The surface this binder covers is a long groove between two strands of a fimbrial protein from Erwinia. Its floor is largely hydrophobic, and its edges offer backbone groups for hydrogen bonding. The binder, a 65-residue miniprotein, lays one strand along the groove and pairs with both edges, while two of its helices sit alongside.

The target sequence is: MYRYIYFPAPEPIYRLYTEEFVVPVPVECRINNGTLINVPFGNVDSSLLTSSASTSPYHVERALSYKCNTSLSQDIKVVLAAAPAGFSDAVKTSNKDIGVVMLYKNQPVPPNGSYATTLVNGTGSDAVSFSVVKRGGTSPATGPFTGSGTLIISSL

The starting design is: GPPPDADVTEEELQRLFDRLQELAREKGRDDEINLALFFSSGPDGDKAAMRAKLQEMIAELEAAQ

The two are predicted to dock like this:
């Protein structure tokens, strides 16, 4: 909210007064050029699953590229927005005893958790990975499963 | 009823995701969605499941007001 503009001299209005006028263009970001990421794990043998992402034989890596409509360099968070499976820091799937863990630098990112990274001149890149896990102490049902989540770039 | 599975294209999925992103931005920056992730067993993705999930996300966001 700002006061009246007043200029008693013939000079042009040289700059607007002020508190709302250092308004950047709204920052819009894309990951992987605004595409979806499909993560098929192949035929998953549920008898080979463990409750730990580090021992899972089903592991897929994906590259992430970040691009925002800014030239600023800054620290950001990337939030994994997903329904939790309720075990192993995993994302929920259609099979109640199977989950998918996202990892950043080999550390689990729990559902609704995040990792920190950096934009340099409005761009950045990372690798993430995904491992299939089971609820400990179960023999999950066989058959296909699906799951989903989203990534959200947030300022710190 | 839902559209036939044979009609699901990557262009339709991209349009749904673009709509989801626009709606999330309208609700606030904390709801802005920058990437959609789809996990599946089997060798390929399931475009019908992707469409259904994107439509569900849009409906939930619209209902949240």
């Amino acid at each position: 909210m700002y006061r009246y503009i007043y200029f008693p001299a013939p000079e042009p209005i040289y700059r607007l007064y002020t508190e709302e006028f250092v308004v950047p263009v709204p920052v819009e970001c894309r990951i992987n050029n605004g595409t979806l990421i499909n993560v098929p794990f192949g035929n998953v043998d549920s008898s080979l699953l463990t409750s730990s992402a580090s021992t899972s034989p089903y592991h897929v890596e994906r590259a992430l590229s970040y691009k925002c409509n800014t030239s600023l360099s800054q620290d950001i968070k990337v939030v994994l927005a997903a329904a939790p499976a309720g075990f192993s820091d995993a994302v929920k799937t259609s099979n109640k005893d199977i989950g998918v863990v996202m990892l950043y630098k080999n550390q689990p990112v729990p559902p609704n958790g995040s990792y920190a990274t950096t934009l340099v001149n409005g761009t950045g890149s990372d690798a993430v990975s995904f491992s299939v896990v089971k609820r400990g102490g179960t023999s999950p049902a066989t058959g296909p499963f699906t799951g989903s989540g989203t990534l959200i770039i947030s300022s710190l | 009823g839902p559209p036939p599975d044979a009609d699901v294209t990557e262009e339709e999925l991209q349009r749904l995701f673009d709509r989801l992103q626009e709606l999330a931005r309208e609700k606030g920056r904390d709801d802005e969605i920058n990437l959609a992730l789809f996990f599946s067993s089997g060798p390929d993705g399931d475009k019908a499941a992707m469409r259904a999930k994107l439509q569900e996300m849009i409906a939930e966001l619209e209902a949240a007001q």

Every structure and every effect described here is computed rather than measured. We compare each candidate with the reference, meaning the best design so far, which at first is the starting design.

## Candidate 1: F38W

We begin in the binder's strand with F38W. Phe38 rests against the target's Leu36 and Ser148, and its backbone hydrogen-bonds to Ile37 and Val39. The candidate ranks worse. Tryptophan keeps those bonds and the Ser148 contact, but trades Leu36 for Thr146, and contacts shift elsewhere too. The larger ring probably has to sit differently, unsettling its neighbours.

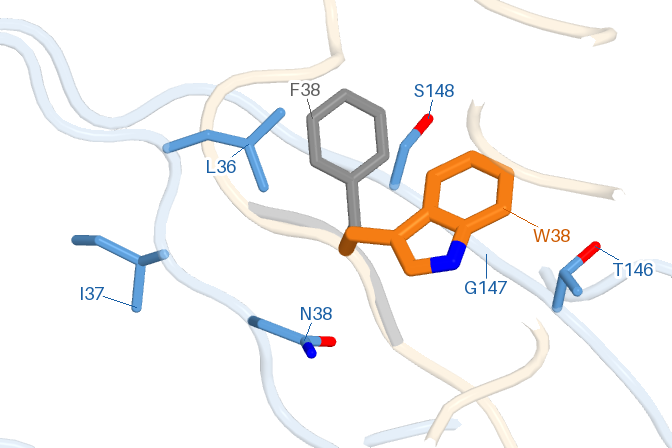
F38W beside the target's Leu36, Thr146 and Ser148, with the old side chain in gray, the new one in orange and target residues in blue. Here and below, any dashes link polar atoms that lie close in one sampled model; the discussion ignores those that don't recur across predictions.

## Candidate 2: F38Y

F38Y adds just a hydroxyl to the ring that lies against the target's Leu36 and Ser148. This ranks far worse. The complex has no reliable predicted arrangement, so we cannot read new contacts. Perhaps the site has neither room nor a partner for a polar tip.

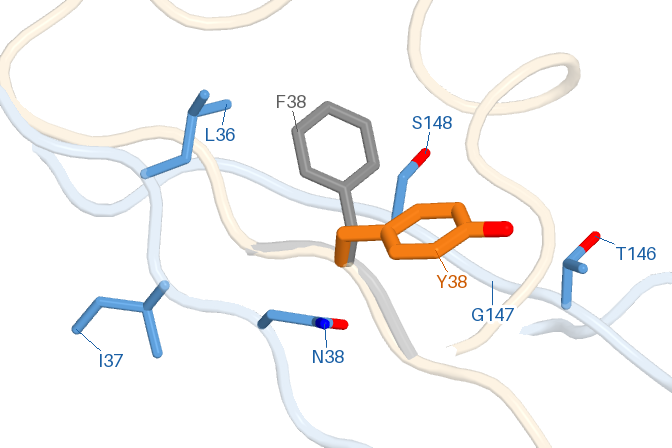
F38Y near the target's Leu36, Asn38 and Ser148.

## Candidate 3: I33V

I33V removes one carbon from the binder's Ile33, a strand residue touching the target's Thr150. The ranking is about the same, and we keep isoleucine. Valine only grazes Thr150, Leu151 and Ile152 of the target, suggesting that the extra carbon contributes little.

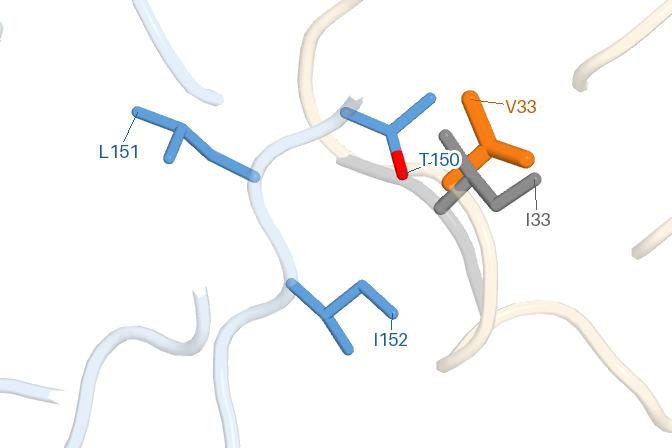
I33V with the target's Thr150, Leu151 and Ile152.

## Candidate 4: F38V

With F38V, a small branched side chain replaces the binder's ring next to the target's Leu36 and Ser148. The result ranks far worse, with no dependable placement of the binder. Valine generally suits strands, but it is probably too short to cover what phenylalanine covers.

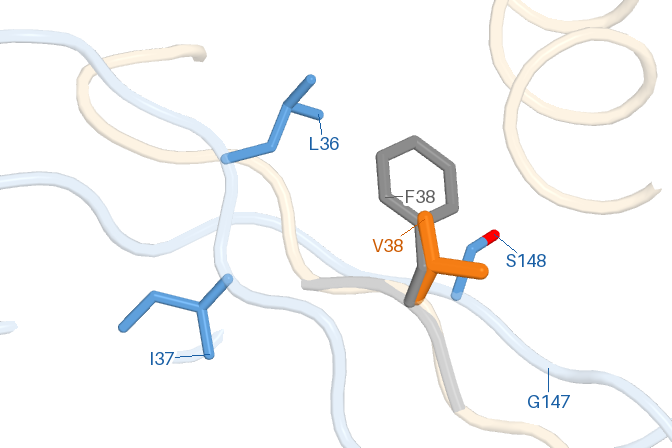
F38V near the target's Leu36, Ile37 and Ser148.

## Candidate 5: F38M

F38M offers a longer, flexible side chain in place of the ring touching the target's Leu36 and Ser148. It also ranks far worse, and the geometry of the complex is uncertain. Hydrophobic reach alone seems insufficient, so the ring's flat shape may matter.

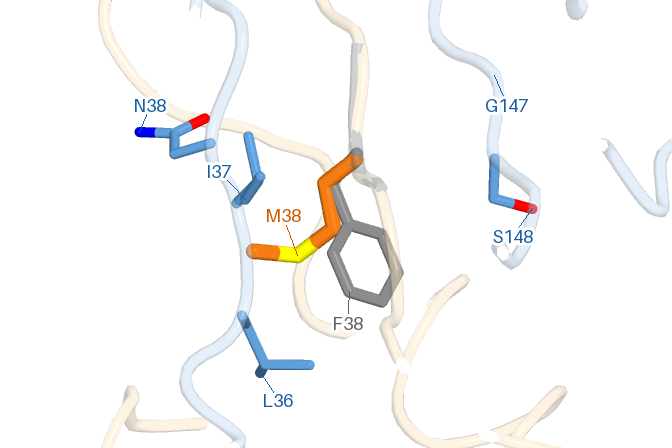
F38M near the target's Leu36, Asn38 and Ser148.

## Candidate 6: M57Q

In the binder's second helix, M57Q puts a polar amide where Met57 just brushes the target's Thr150. The candidate ranks far worse. Glutamine finds no consistent target contact, and the binder's Ile33 loses Thr150 as well. Such small losses hardly explain the drop; methionine may also help hold the binder's helix against its own strand.

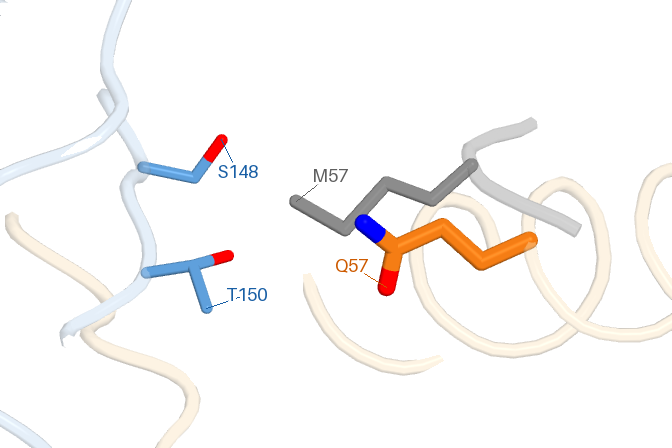
M57Q with the target's Ser148 and Thr150.

## Candidate 7: S40A

The binder's Ser40 pairs through its backbone with the target's Val39 and Phe41, and S40A removes its hydroxyl. This ranks about level with the reference, so serine stays. Despite small shifts elsewhere, alanine makes the same bonds, as we would expect if the backbone does the work here.

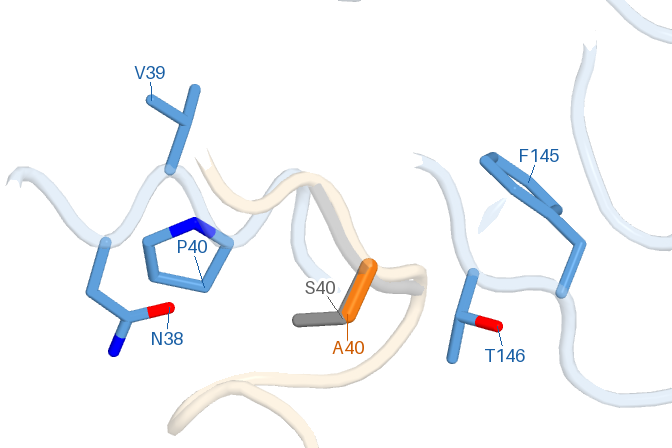
S40A beside the target's Val39, Pro40 and Phe145.

## Candidate 8: N34A

N34A shortens the binder's Asn34. This strand residue hydrogen-bonds to the backbone of the target's Cys29 and Ile153, lies against Ile31, Ile152 and Ile153, and pairs backbone to backbone with Leu151. The candidate ranks better and becomes the reference.

Alanine gives up the side-chain bonds but still touches the target's Ile31 and Ile153, and its backbone now bonds to Ile31 as well as Leu151. Nearby, the binder's Asp31 and Glu32 gain contacts with the target's Ser154 and Cys29, respectively. A small nonpolar side chain probably lets the strand settle closer among the isoleucines.

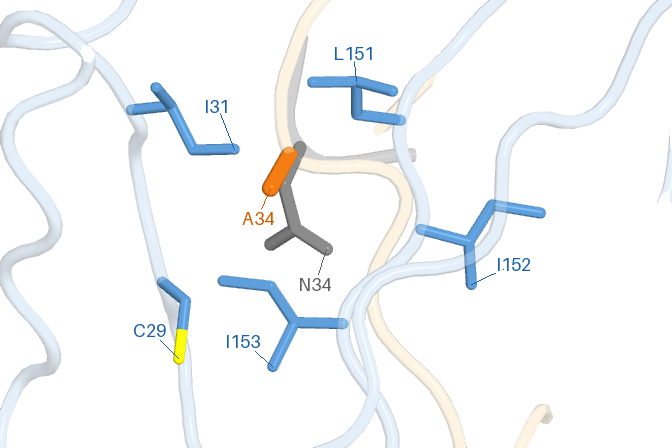
N34A among the target's Cys29, Ile31, Leu151 and Ile153.

## Candidate 9: F17Y

Now to the binder's first helix, where F17Y adds a hydroxyl to Phe17. In the reference, that ring lightly touches the target's Gly34 and Leu36. The change ranks worse. Tyrosine makes fuller contact with the target's Gly34, Thr35 and Leu36, but the binder's Leu13, Arg25 and Asp31 lose contacts, and its Asp30 approaches the like-charged target Glu28. The local gain may come at the cost of shifting the helix.

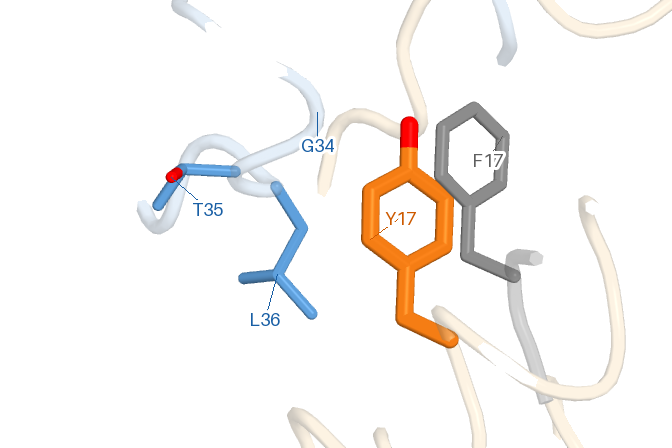
F17Y against the target's Gly34, Thr35 and Leu36.

## Candidate 10: L35M

The binder's Leu35 points into the groove, meeting the target's Ile31, Ile37 and Leu151 and pairing with the Leu151 backbone. We try L35M, on top of N34A. It ranks better, and the reference now carries both changes.

Methionine keeps all those contacts and adds the target's Asn32, Thr35 and Leu36, although the binder's Leu13 and Ala36 lose touch with that Leu36. An unbranched, flexible side chain probably follows this pocket's shape more closely.

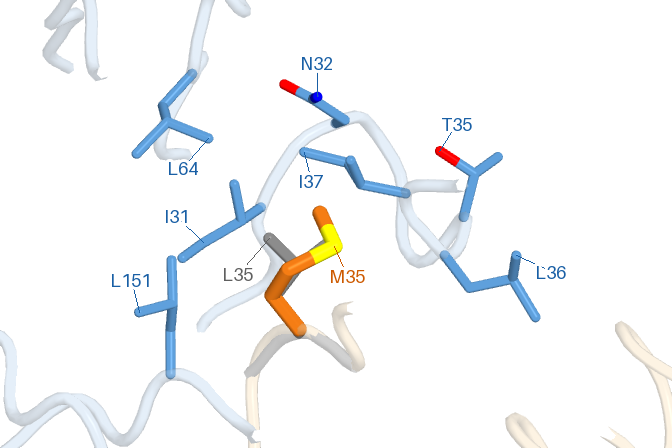
L35M surrounded by the target's Ile31, Asn32, Thr35, Leu36, Ile37 and Leu151.

## Candidate 11: M57Q

We meet M57Q in a new setting, since the binder's Met57 now sits firmly against the target's Thr150. Once again it ranks far worse. Glutamine only skims Thr150, while the binder's Met35 leaves the target's Thr35 and Leu36 and reaches Leu64. That distant shift fits the idea that Met57 supports the strand's position.

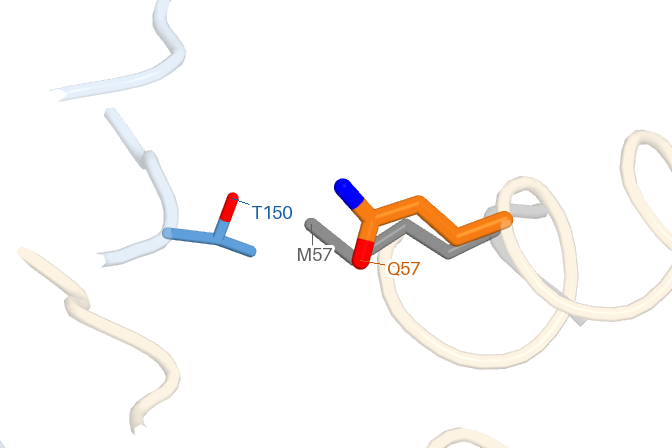
M57Q next to the target's Thr150.

## Candidate 12: F38L

F38L tries leucine for the binder's Phe38, which still touches the target's Leu36 and Ser148. This candidate ranks far worse and yields no trustworthy model of the complex. Together with the earlier substitutions, it suggests that the site needs an aromatic ring of phenylalanine's size, without a polar tip.

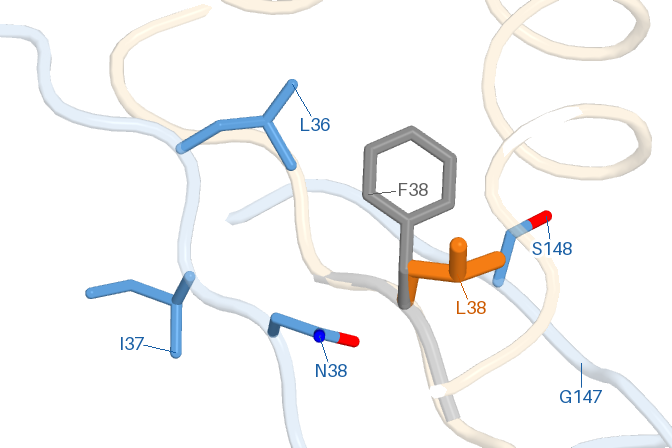
F38L near the target's Leu36, Ile37 and Ser148.

## Candidate 13: E32F

At the start of the binder's strand, Glu32 touches the target's Cys29 and pairs with the backbone of Ile153. E32F replaces its charge with an aromatic ring, and ranks far worse. Phenylalanine keeps both interactions, and a like-charge approach between the binder's Arg25 and the target's Arg30 even disappears. The contacts do not explain this result.

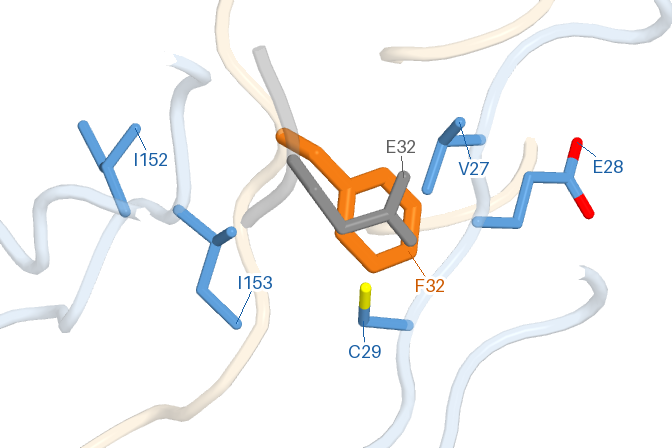
E32F with the target's Glu28, Cys29 and Ile153.

## Candidate 14: S41P

Just past the strand's other end, the binder's Ser41 touches the target's Phe145 and hydrogen-bonds to its backbone through both main chain and side chain. With S41P, the design ranks worse. Proline contacts the target's Val44, Pro144 and Phe145, but the hydrogen bonds are gone. It has neither a backbone NH nor a hydroxyl, and the added packing apparently cannot compensate.

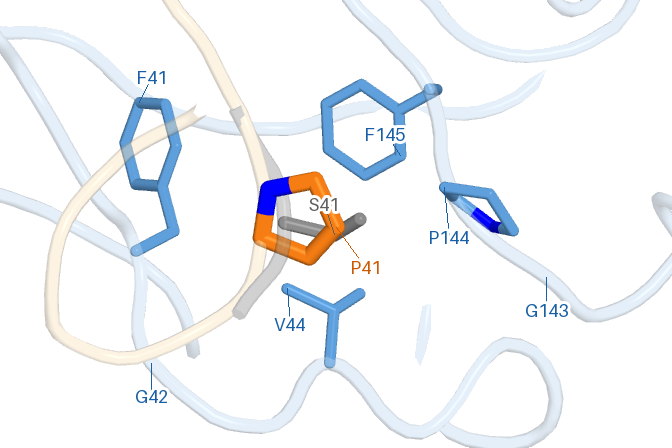
S41P near the target's Val44, Pro144 and Phe145.

## Candidate 15: A36P

A36P places proline in the middle of the binder's strand, where Ala36 pairs with the backbone of the target's Ile37. The outcome is a far worse ranking. Proline touches the target's Leu36, but the Ile37 pairing is lost, as are contacts made by the binder's Arg25 and Asp31. The missing NH and constrained backbone probably interrupt the shared sheet.

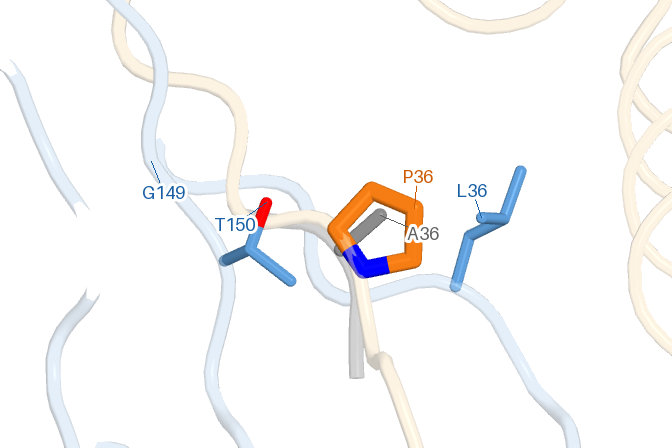
A36P between the target's Leu36, Gly149 and Thr150.

## Candidate 16: L37G

The binder's Leu37 reaches into the groove to the target's Ile37, Phe130, Gly149 and Leu151, and pairs with the Gly149 backbone. L37G removes the side chain entirely. The design ranks far worse. Of that position's contacts only the backbone pairing survives, and the binder's Asp31 and Glu32 lose packing too. Glycine likely leaves a hydrophobic cavity and makes the strand more flexible.

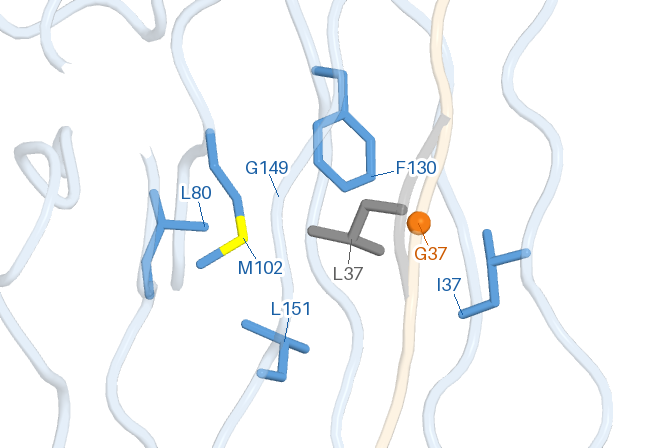
L37G with the target's Ile37, Phe130, Gly149 and Leu151.

## Candidate 17: A34L

A34L enlarges the binder's Ala34, which touches the target's Ile31 and Ile153 and pairs with Leu151. Against the reference, it ranks worse. Leucine adds the target's Ile152, but the binder's Asp31 loses Ile152 and Ser154, and its Arg25 loses Glu28. Since alanine outranks both asparagine and leucine, small size seems to matter more here than hydrophobic bulk.

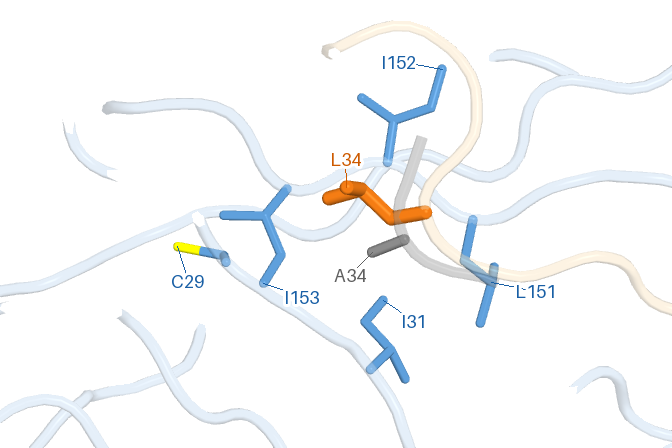
A34L among the target's Ile31, Leu151, Ile152 and Ile153.

## Candidate 18: F17I

F17I puts a branched aliphatic side chain in the binder's first helix, where Phe17 now rests on the target's Gly34. This ranks far worse. Isoleucine touches the target's Leu36 instead, and the binder's Gln21 takes over from Gln14 in hydrogen-bonding to the Gly34 backbone. The helix seems to move. Given the tyrosine result, a plain phenyl ring may seat it best.

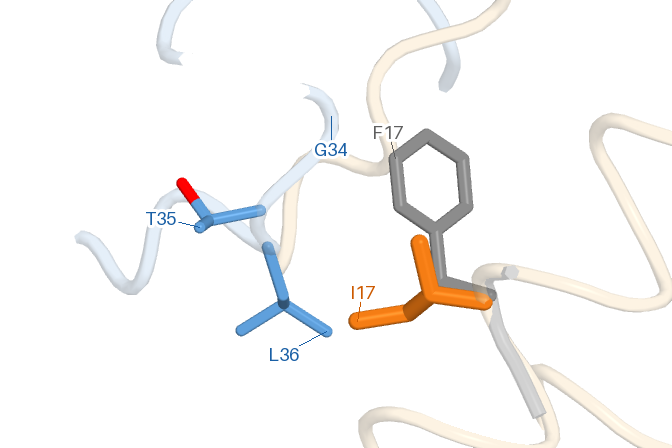
F17I beside the target's Gly34, Thr35 and Leu36.

## What this target asks of a binder

The best design overall carries N34A and L35M. It ranks far better than the start, and its interface is predicted with confidence.

Its sequence is: GPPPDADVTEEELQRLFDRLQELAREKGRDDEIAMALFFSSGPDGDKAAMRAKLQEMIAELEAAQ

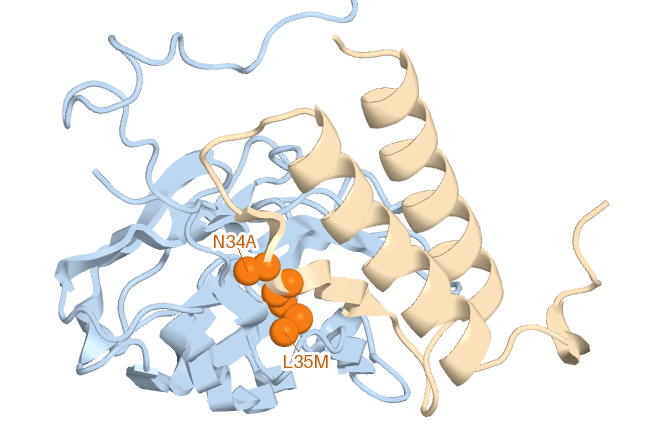
The whole final complex, with the target in pale blue, the binder in pale orange and the side chains that differ from the start as orange spheres.

The predictions favor an unbroken strand, from binder position 32 to 40, that pairs with both edges of the groove. Along it they prefer a small alanine at 34 beside the target's Ile31 and Ile153, a flexible methionine at 35, and leucine at 37 reaching the target's Phe130. The binder's Phe39 also sits deep, among the target's Val39, Phe41, Val91, Val100 and Phe130, though no candidate tests it. At binder position 38, phenylalanine outranks every alternative tried.

Around that core, the predictions favor the binder's Phe17 and Met57, which probably help position the helices, a hydrogen-bonding serine at 41, and glutamate over phenylalanine at 32. Positions 33 and 40 tolerate the modest trims tried.

What they disfavor is proline where the backbone must hydrogen-bond, an emptied pocket at 37, bulk at 34 and a polar amide at 57. Extra contacts at one residue are no guarantee of tighter predicted binding, because the rest of the binder has to stay seated too.